A phenylalanine, the first of an adjacent pair in a loop, marks this site on a gamma-glutamylcyclotransferase family protein from Chlorobiales. Against it stood a 65-residue minibinder presenting two helices. Every structure and outcome described here was computed, with no affinity measurements to back them.

Target sequence: MMEKKSHLVFVYGTLMHGYHNHVLLEDAVFLGEAETVEKYRLTYTFFPMLTEPPEVHVKGELYQVDDEALANLDILEDIPHLYQRKKIPIQINQEKHLAWVYVYTTGEGLYEIPTGNYRDVRPRNFS

Starting binder: MKTKEELRILIRYVKKQITLMGKNIERMRRKGNLDAEERALYRDTVEDRKEAIEFLRRLKKELKQ

Predicted starting complex, target first:
Amino acid sequence: MMEKKSHLVFVYGTLMHGYHNHVLLEDAVFLGEAETVEKYRLTYTFFPMLTEPPEVHVKGELYQVDDEALANLDILEDIPHLYQRKKIPIQINQEKHLAWVYVYTTGEGLYEIPTGNYRDVRPRNFS
Amino acid sequence: MKTKEELRILIRYVKKQITLMGKNIERMRRKGNLDAEERALYRDTVEDRKEAIEFLRRLKKELKQ
Repeated sequence: MMEKKSHLVFVYGTLMHGYHNHVLLEDAVFLGEAETVEKYRLTYTFFPMLTEPPEVHVKGELYQVDDEALANLDILEDIPHLYQRKKIPIQINQEKHLAWVYVYTTGEGLYEIPTGNYRDVRPRNFS
Repeated sequence: MKTKEELRILIRYVKKQITLMGKNIERMRRKGNLDAEERALYRDTVEDRKEAIEFLRRLKKELKQ
């Protein structure tokens, strides 16, 4: 039996580069900008919520993390109460990967993100 | 539309986010001599924290109804 020492995690909100939670991924391996292969509903009030039904491909970032980083992410996302982890297909550079994604469990945010990209509603300003 | 339990869970999460943003702001203030990218992150984090605090106030009000 072979155990993987690492995990793939797709993030689409405050864990991305330039957002305040990204520090939890500072030691992770950034694999690139990515998107979900399937469509989901993406909403927000302040932070983004990925739910059903299928509406948009969700844009984000793909990381490789170890067990410790994954555990810290689970604590941040208040597993299993606010979010739950689900393995879904993620596409990067025409390649598909099964990755962990945090799926919101108890409703949705107030506003839709019709582009599927949280950066469009909470942009990073660098000048 | 949200139950009281759902509101309590969300309030807990938002409080955690506010705390983390505050720690990041404090860390940047202690470091000093921020470059342009760090100054932008600082400004964005300050704005985000203000919005999160306002959101928290709305959630707490809803919980008391």

That phenylalanine, the target's F46, initially lay against binder residues M21, D48, E51 and A52. The binder's first helix also ran past the target's F47, H20 and the stretch from I75 to L82, while its second offered acidic side chains to the target's R122 and R124.

Round 1 tested K2M, and the modelled interface was essentially unchanged. Neither lysine nor methionine at this loop position near the binder's N-terminus kept any steady contact with the target. The starting design remained the current lead.

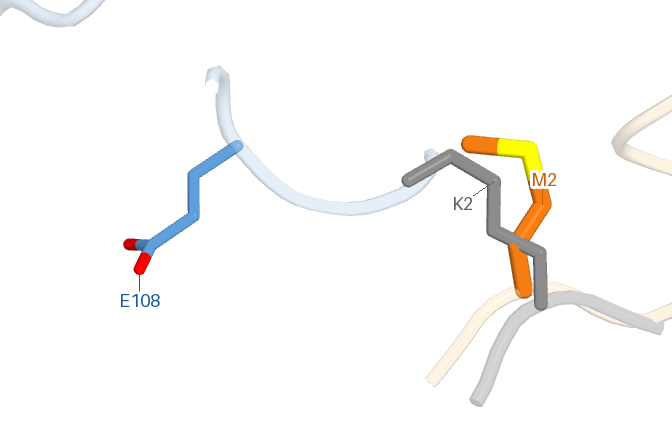
K2M near the target's E108, with the old side chain gray, the new one orange and target residues blue. Dashes in these pictures mark polar contacts in a single prediction; a bond that most other predictions lack is treated as absent in the text.

In round 2, L20I was predicted to stabilize the complex. Leucine, in the first helix, had only grazed the target's N21 and L76, whereas isoleucine rested against the target's H20. Branching closer to the backbone may have placed its carbon surface better for that ring. On the second helix, the binder's D44 traded a salt bridge with target R124 for hydrogen bonding to N125. The edit was kept.

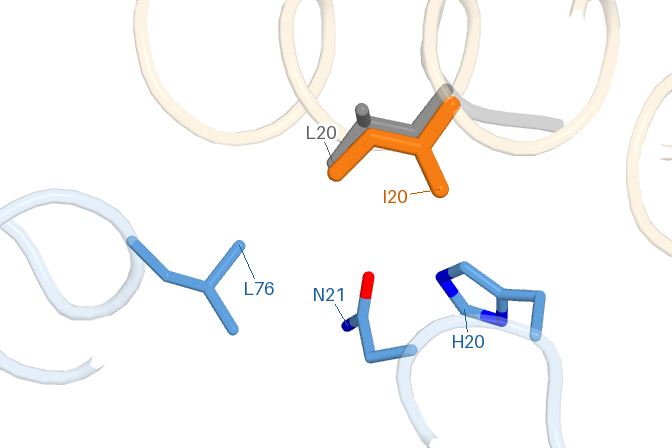
L20I with the target's H20, N21 and L76.

Round 3 introduced Y13R, and the modelled interface deteriorated sharply. The tyrosine had lain against the target's F47 and L82 and hydrogen-bonded to E77. Arginine kept those hydrophobic neighbors, formed a salt bridge with E77 and reached the backbone of L76. These local contacts did not explain so large a setback, although the binder's E6 and D44 lost their links to target T106 and N125. Tyrosine was retained.

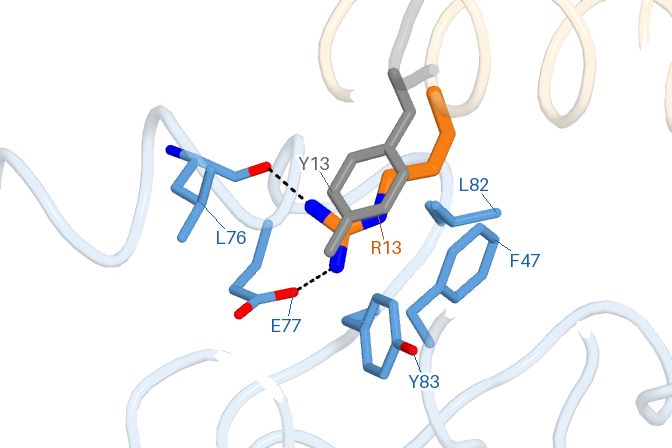
Y13R among the target's F47, L76, E77, L82 and Y83.

F55Y, in round 4, was predicted to stabilize the complex greatly. Phenylalanine at this second-helix position had touched the target's T45, and tyrosine met both T45 and F46. The added hydroxyl made no identified hydrogen bond, so better seating of the ring was a plausible cause. Farther along the helix, the binder's E37 gained a hydrogen bond to target H17 and its L41 settled against G18, though its D48 left F46. The current lead now carried L20I and F55Y.

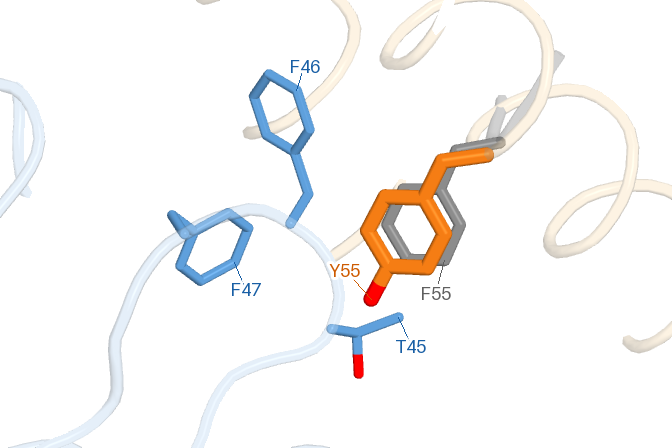
F55Y beside the target's T45, F46 and F47.

Round 5 combined I9A with A40Q, whereupon the modelled interface deteriorated severely. The binder's I9 had spanned target H81 and L82, but alanine reached only L82. On the second helix, A40 had fitted against target N125 and F126, and glutamine kept only F126. Nearby, the binder's E37, L41 and D44 also lost contacts, suggesting that the larger side chain had disturbed a close fit. This round could not apportion the blame, and the pair was dropped.

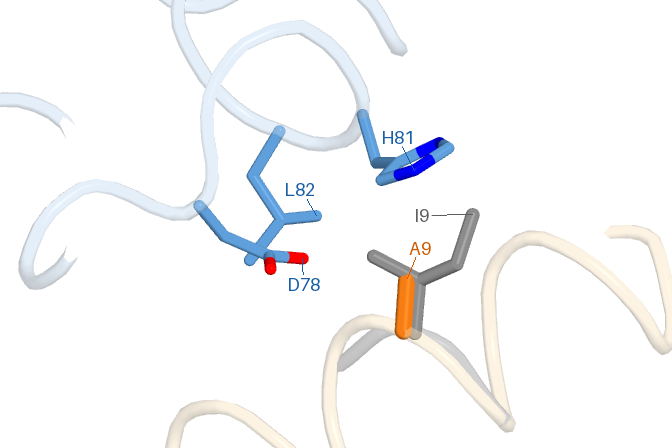
I9A with the target's D78, H81 and L82.

The edits of round 6, I9A and Q17D, were together predicted to destabilize the complex. Here alanine still touched target H81 and L82. Aspartate, in the first helix, preserved the glutamine's hydrogen bonds to target H20 and N21 and also pressed against H20. The first helix picked up contacts elsewhere, but the second lost its hold on target H17, G18 and the backbone of N125. Neither edit was adopted.

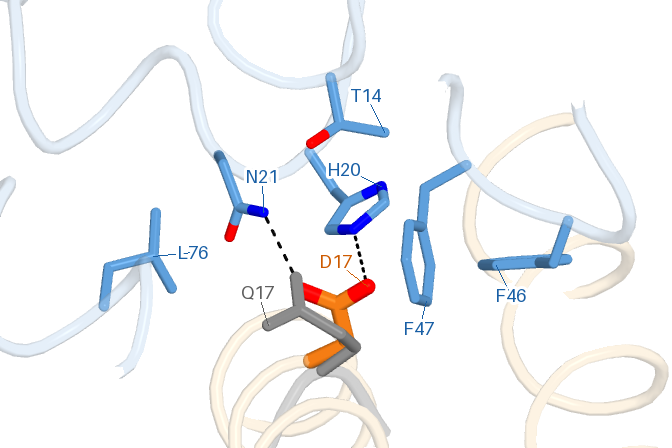
Q17D surrounded by the target's T14, H20, N21, F46, F47 and L76.

With Y13W in round 7, the modelled interface deteriorated markedly. Tryptophan still met the target's F47 and L82, but it gave up the tyrosine's contact with E77 and hydrogen-bonded to the backbone of L76 instead. The binder's K16 also slipped off L76. The bulky indole probably could not present its donor to the glutamate, and it was discarded.

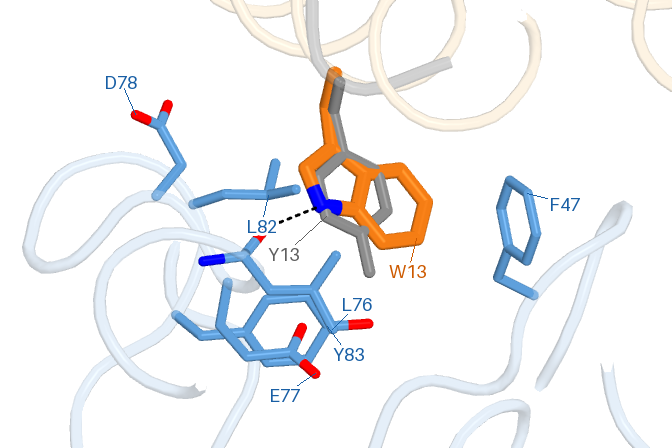
Y13W with the target's F47, L76, E77, D78, L82 and Y83.

Round 8 made I9A alone, which was predicted to destabilize the complex. Contact with target H81 vanished while L82 remained, consistent with a methyl group being too small to cover this patch. The loss was milder than in round 5, implying that A40Q had added a cost there, and comparable to round 6, where Q17D had brought no evident rescue. Isoleucine stayed.

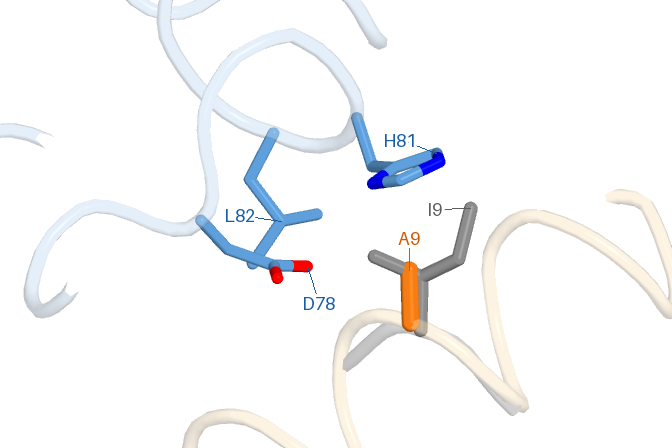
I9A facing the target's D78, H81 and L82.

In round 9, Y13R was applied to the current lead, now bearing Y55, and a large destabilization was predicted. Arginine again lay along target F47 and L82 and replaced the tyrosine's hydrogen bond to E77 with a salt bridge. Meanwhile the second helix lost contacts with target H17, G18 and N125. The charge pair evidently did not suffice in this setting, and the edit was set aside.

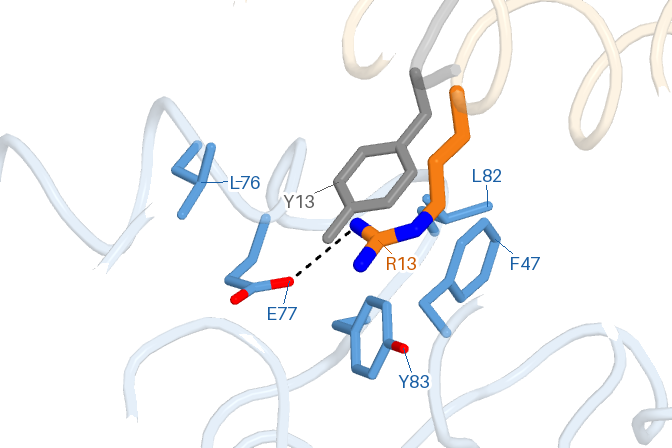
Y13R alongside the target's F47, L76, E77, L82 and Y83.

Round 10 brought K16A, and the modelled interface deteriorated. The lysine, in the first helix, had stretched across target L76 to hydrogen-bond with the backbone of I75. Alanine had no lasting contact at all. Lysine's hydrocarbon stem and amino tip apparently suited a leucine beside an available carbonyl, and it remained in the current lead.

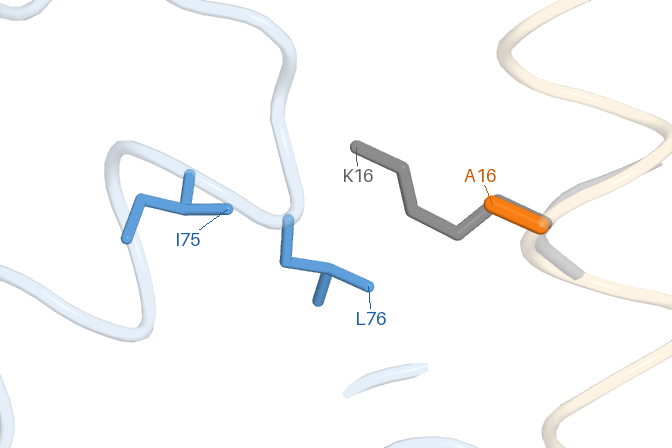
K16A opposite the target's I75 and L76.

Pairing Y13R with A40Q in round 11 was predicted to destabilize the complex strongly. Arginine bridged to target E77, bonded to the backbone of L76 and added Y83 to its neighbors. Glutamine, however, lost target F126 and merely brushed N125. Since Y13R alone had fared similarly, the glutamine's share was unclear. Both were rejected.

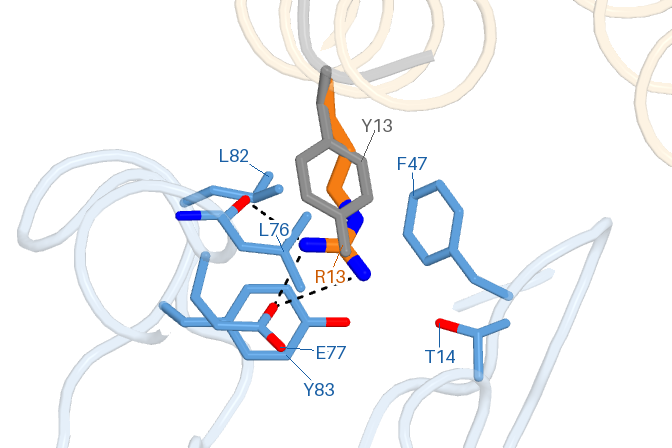
Y13R amid the target's T14, F47, L76, E77, L82 and Y83.

Round 12 joined Y13R to M21A, and the modelled interface deteriorated drastically. The binder could not be placed reliably, so no new contacts could be read. Its M21 had linked the target's H20 and F46, and removing that bulk may have compounded the effect of the arginine. The current lead was unchanged.

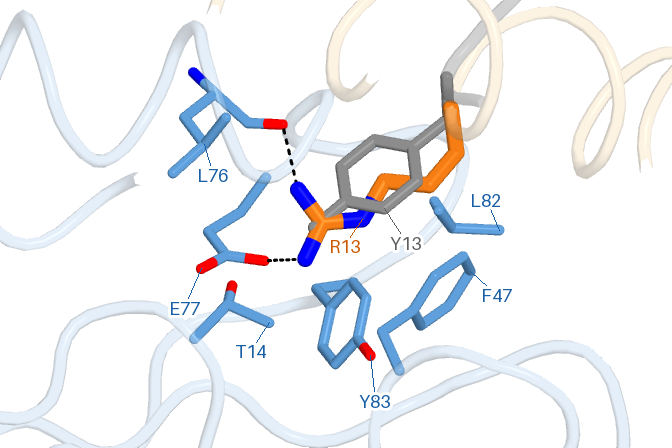
Y13R and the target's T14, F47, L76, E77, L82 and Y83.

In round 13, Y13R together with Q17D was predicted to stabilize the complex. Arginine formed its salt bridge with target E77, lay against F47, L76 and L82, and now hydrogen-bonded to T14. Aspartate kept the hydrogen bonds to target H20 and N21 while nestling against H20 and F46. Compared with round 9, only Q17D differed, yet the outcome reversed. Sitting one helical turn away, the shorter, negative side chain may have made room for the arginine and balanced its charge. Both edits entered the current lead.

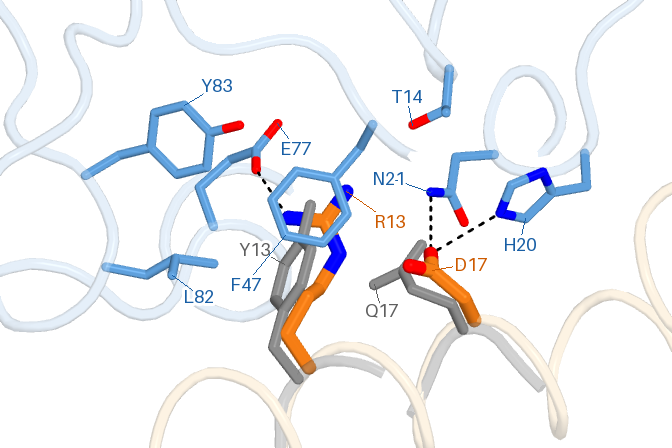
Y13R and Q17D with the target's T14, H20, N21, F47, E77, L82 and Y83.

Under M21K, the edit of round 14, the modelled interface deteriorated steeply. Methionine had touched both target H20 and F46, whereas lysine kept only H20. The binder's R13 also lost target T14 and L76, and its D17 lost the hydrogen bond to H20. A charged tip probably sat poorly against the phenyl ring and unsettled these neighbors, so methionine stayed.

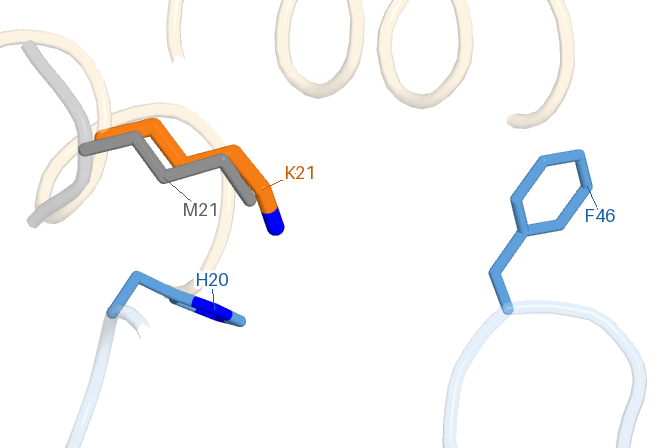
M21K beside the target's H20 and F46.

Round 15 coupled the reversion R13Y with A40Q, a combination predicted to destabilize the complex heavily. Tyrosine hydrogen-bonded to target E77 but lacked the arginine's salt bridge and its contacts with T14 and L76. Glutamine left target N125 and scarcely reached F126. Either edit could have been responsible, and neither was carried forward.

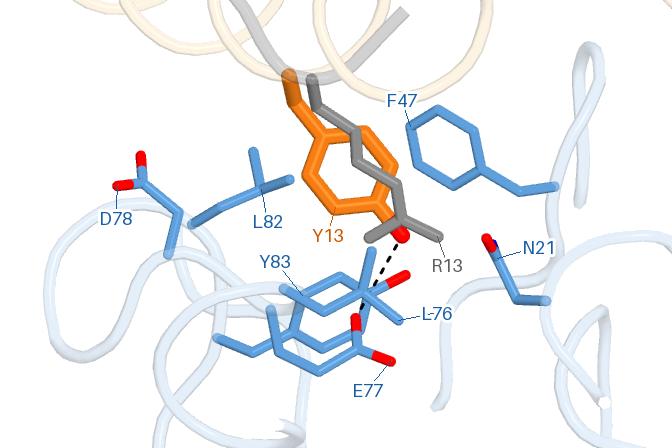
R13Y among the target's N21, F47, L76, E77, D78, L82 and Y83.

R27W and D48W were made together in round 16, and the modelled interface deteriorated. The binder's R27 had only skimmed target V23, and tryptophan found no steady partner there. On the second helix, W48 spread over target Y19, F46, R122 and R124, but forfeited the aspartate's salt bridges to those arginines. Broader contact may not have repaid the lost charge pairing, though the edits were not separated. The pair was abandoned.

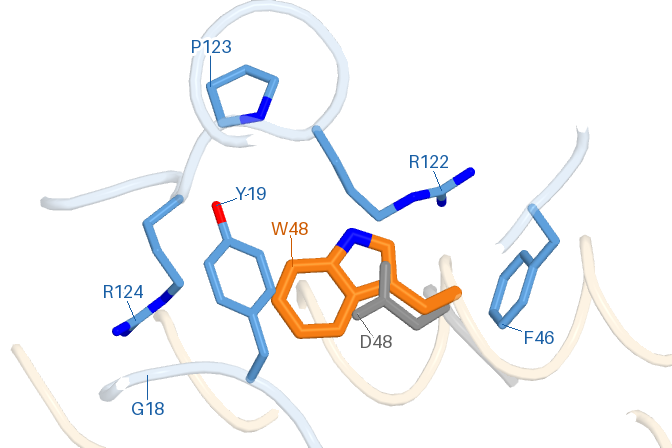
D48W with the target's G18, Y19, F46, R122, P123 and R124.

Round 17 tested E6Y, which left the predicted stability of the complex about the same. Glutamate, early in the first helix, had hydrogen-bonded to target T106. Tyrosine instead leaned on and hydrogen-bonded to target Y104, while the binder's L10 lost F47. The exchange appeared roughly even, and glutamate was kept.

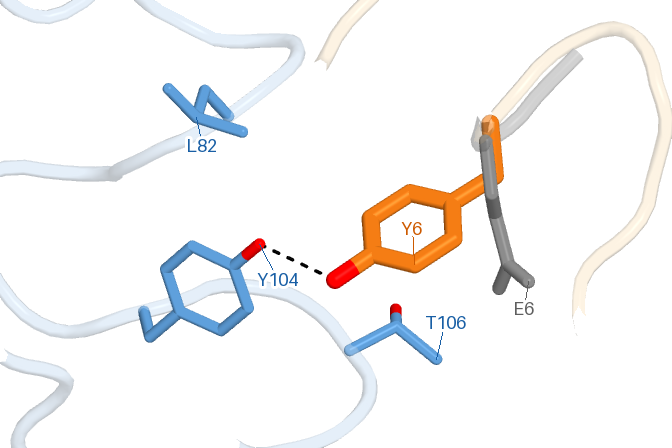
E6Y near the target's L82, Y104 and T106.

The best design overall was therefore that of round 13, carrying Y13R, Q17D, L20I and F55Y. Its interface was modelled with confidence and was greatly improved over the start.

Final binder: MKTKEELRILIRRVKKDITIMGKNIERMRRKGNLDAEERALYRDTVEDRKEAIEYLRRLKKELKQ

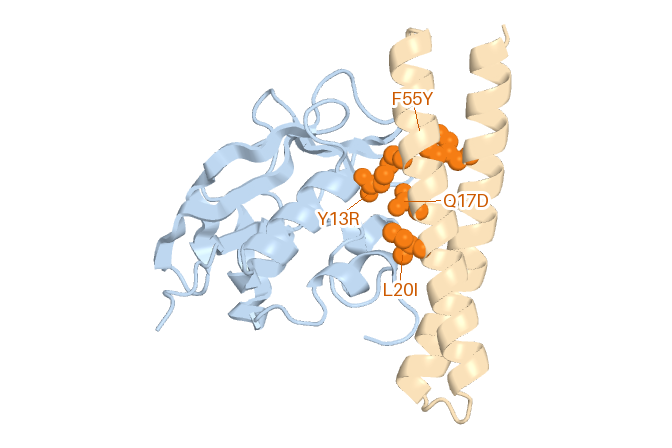
The final complex, with the target pale blue, the binder pale orange and side chains that differ from the start shown as orange spheres.

The predictions favored a binder that covered the target's H20, F46 and T45 with nonpolar or aromatic side chains: isoleucine at binder position 20, methionine at 21 and tyrosine at 55. Position 13 was best served by arginine reaching target E77 and T14, but only alongside aspartate at 17, bonded to target H20 and N21. With glutamine at 17, tyrosine was preferred. Isoleucine at 9 covered target H81 and L82, and lysine at 16 reached the backbone of I75. Less directly, the predictions supported a small residue at 40 against target N125 and F126, and an acid at 48 facing R122 and R124. They disfavored alanine at 9 or 16, lysine at 21, and either tryptophan or an unpartnered arginine at 13.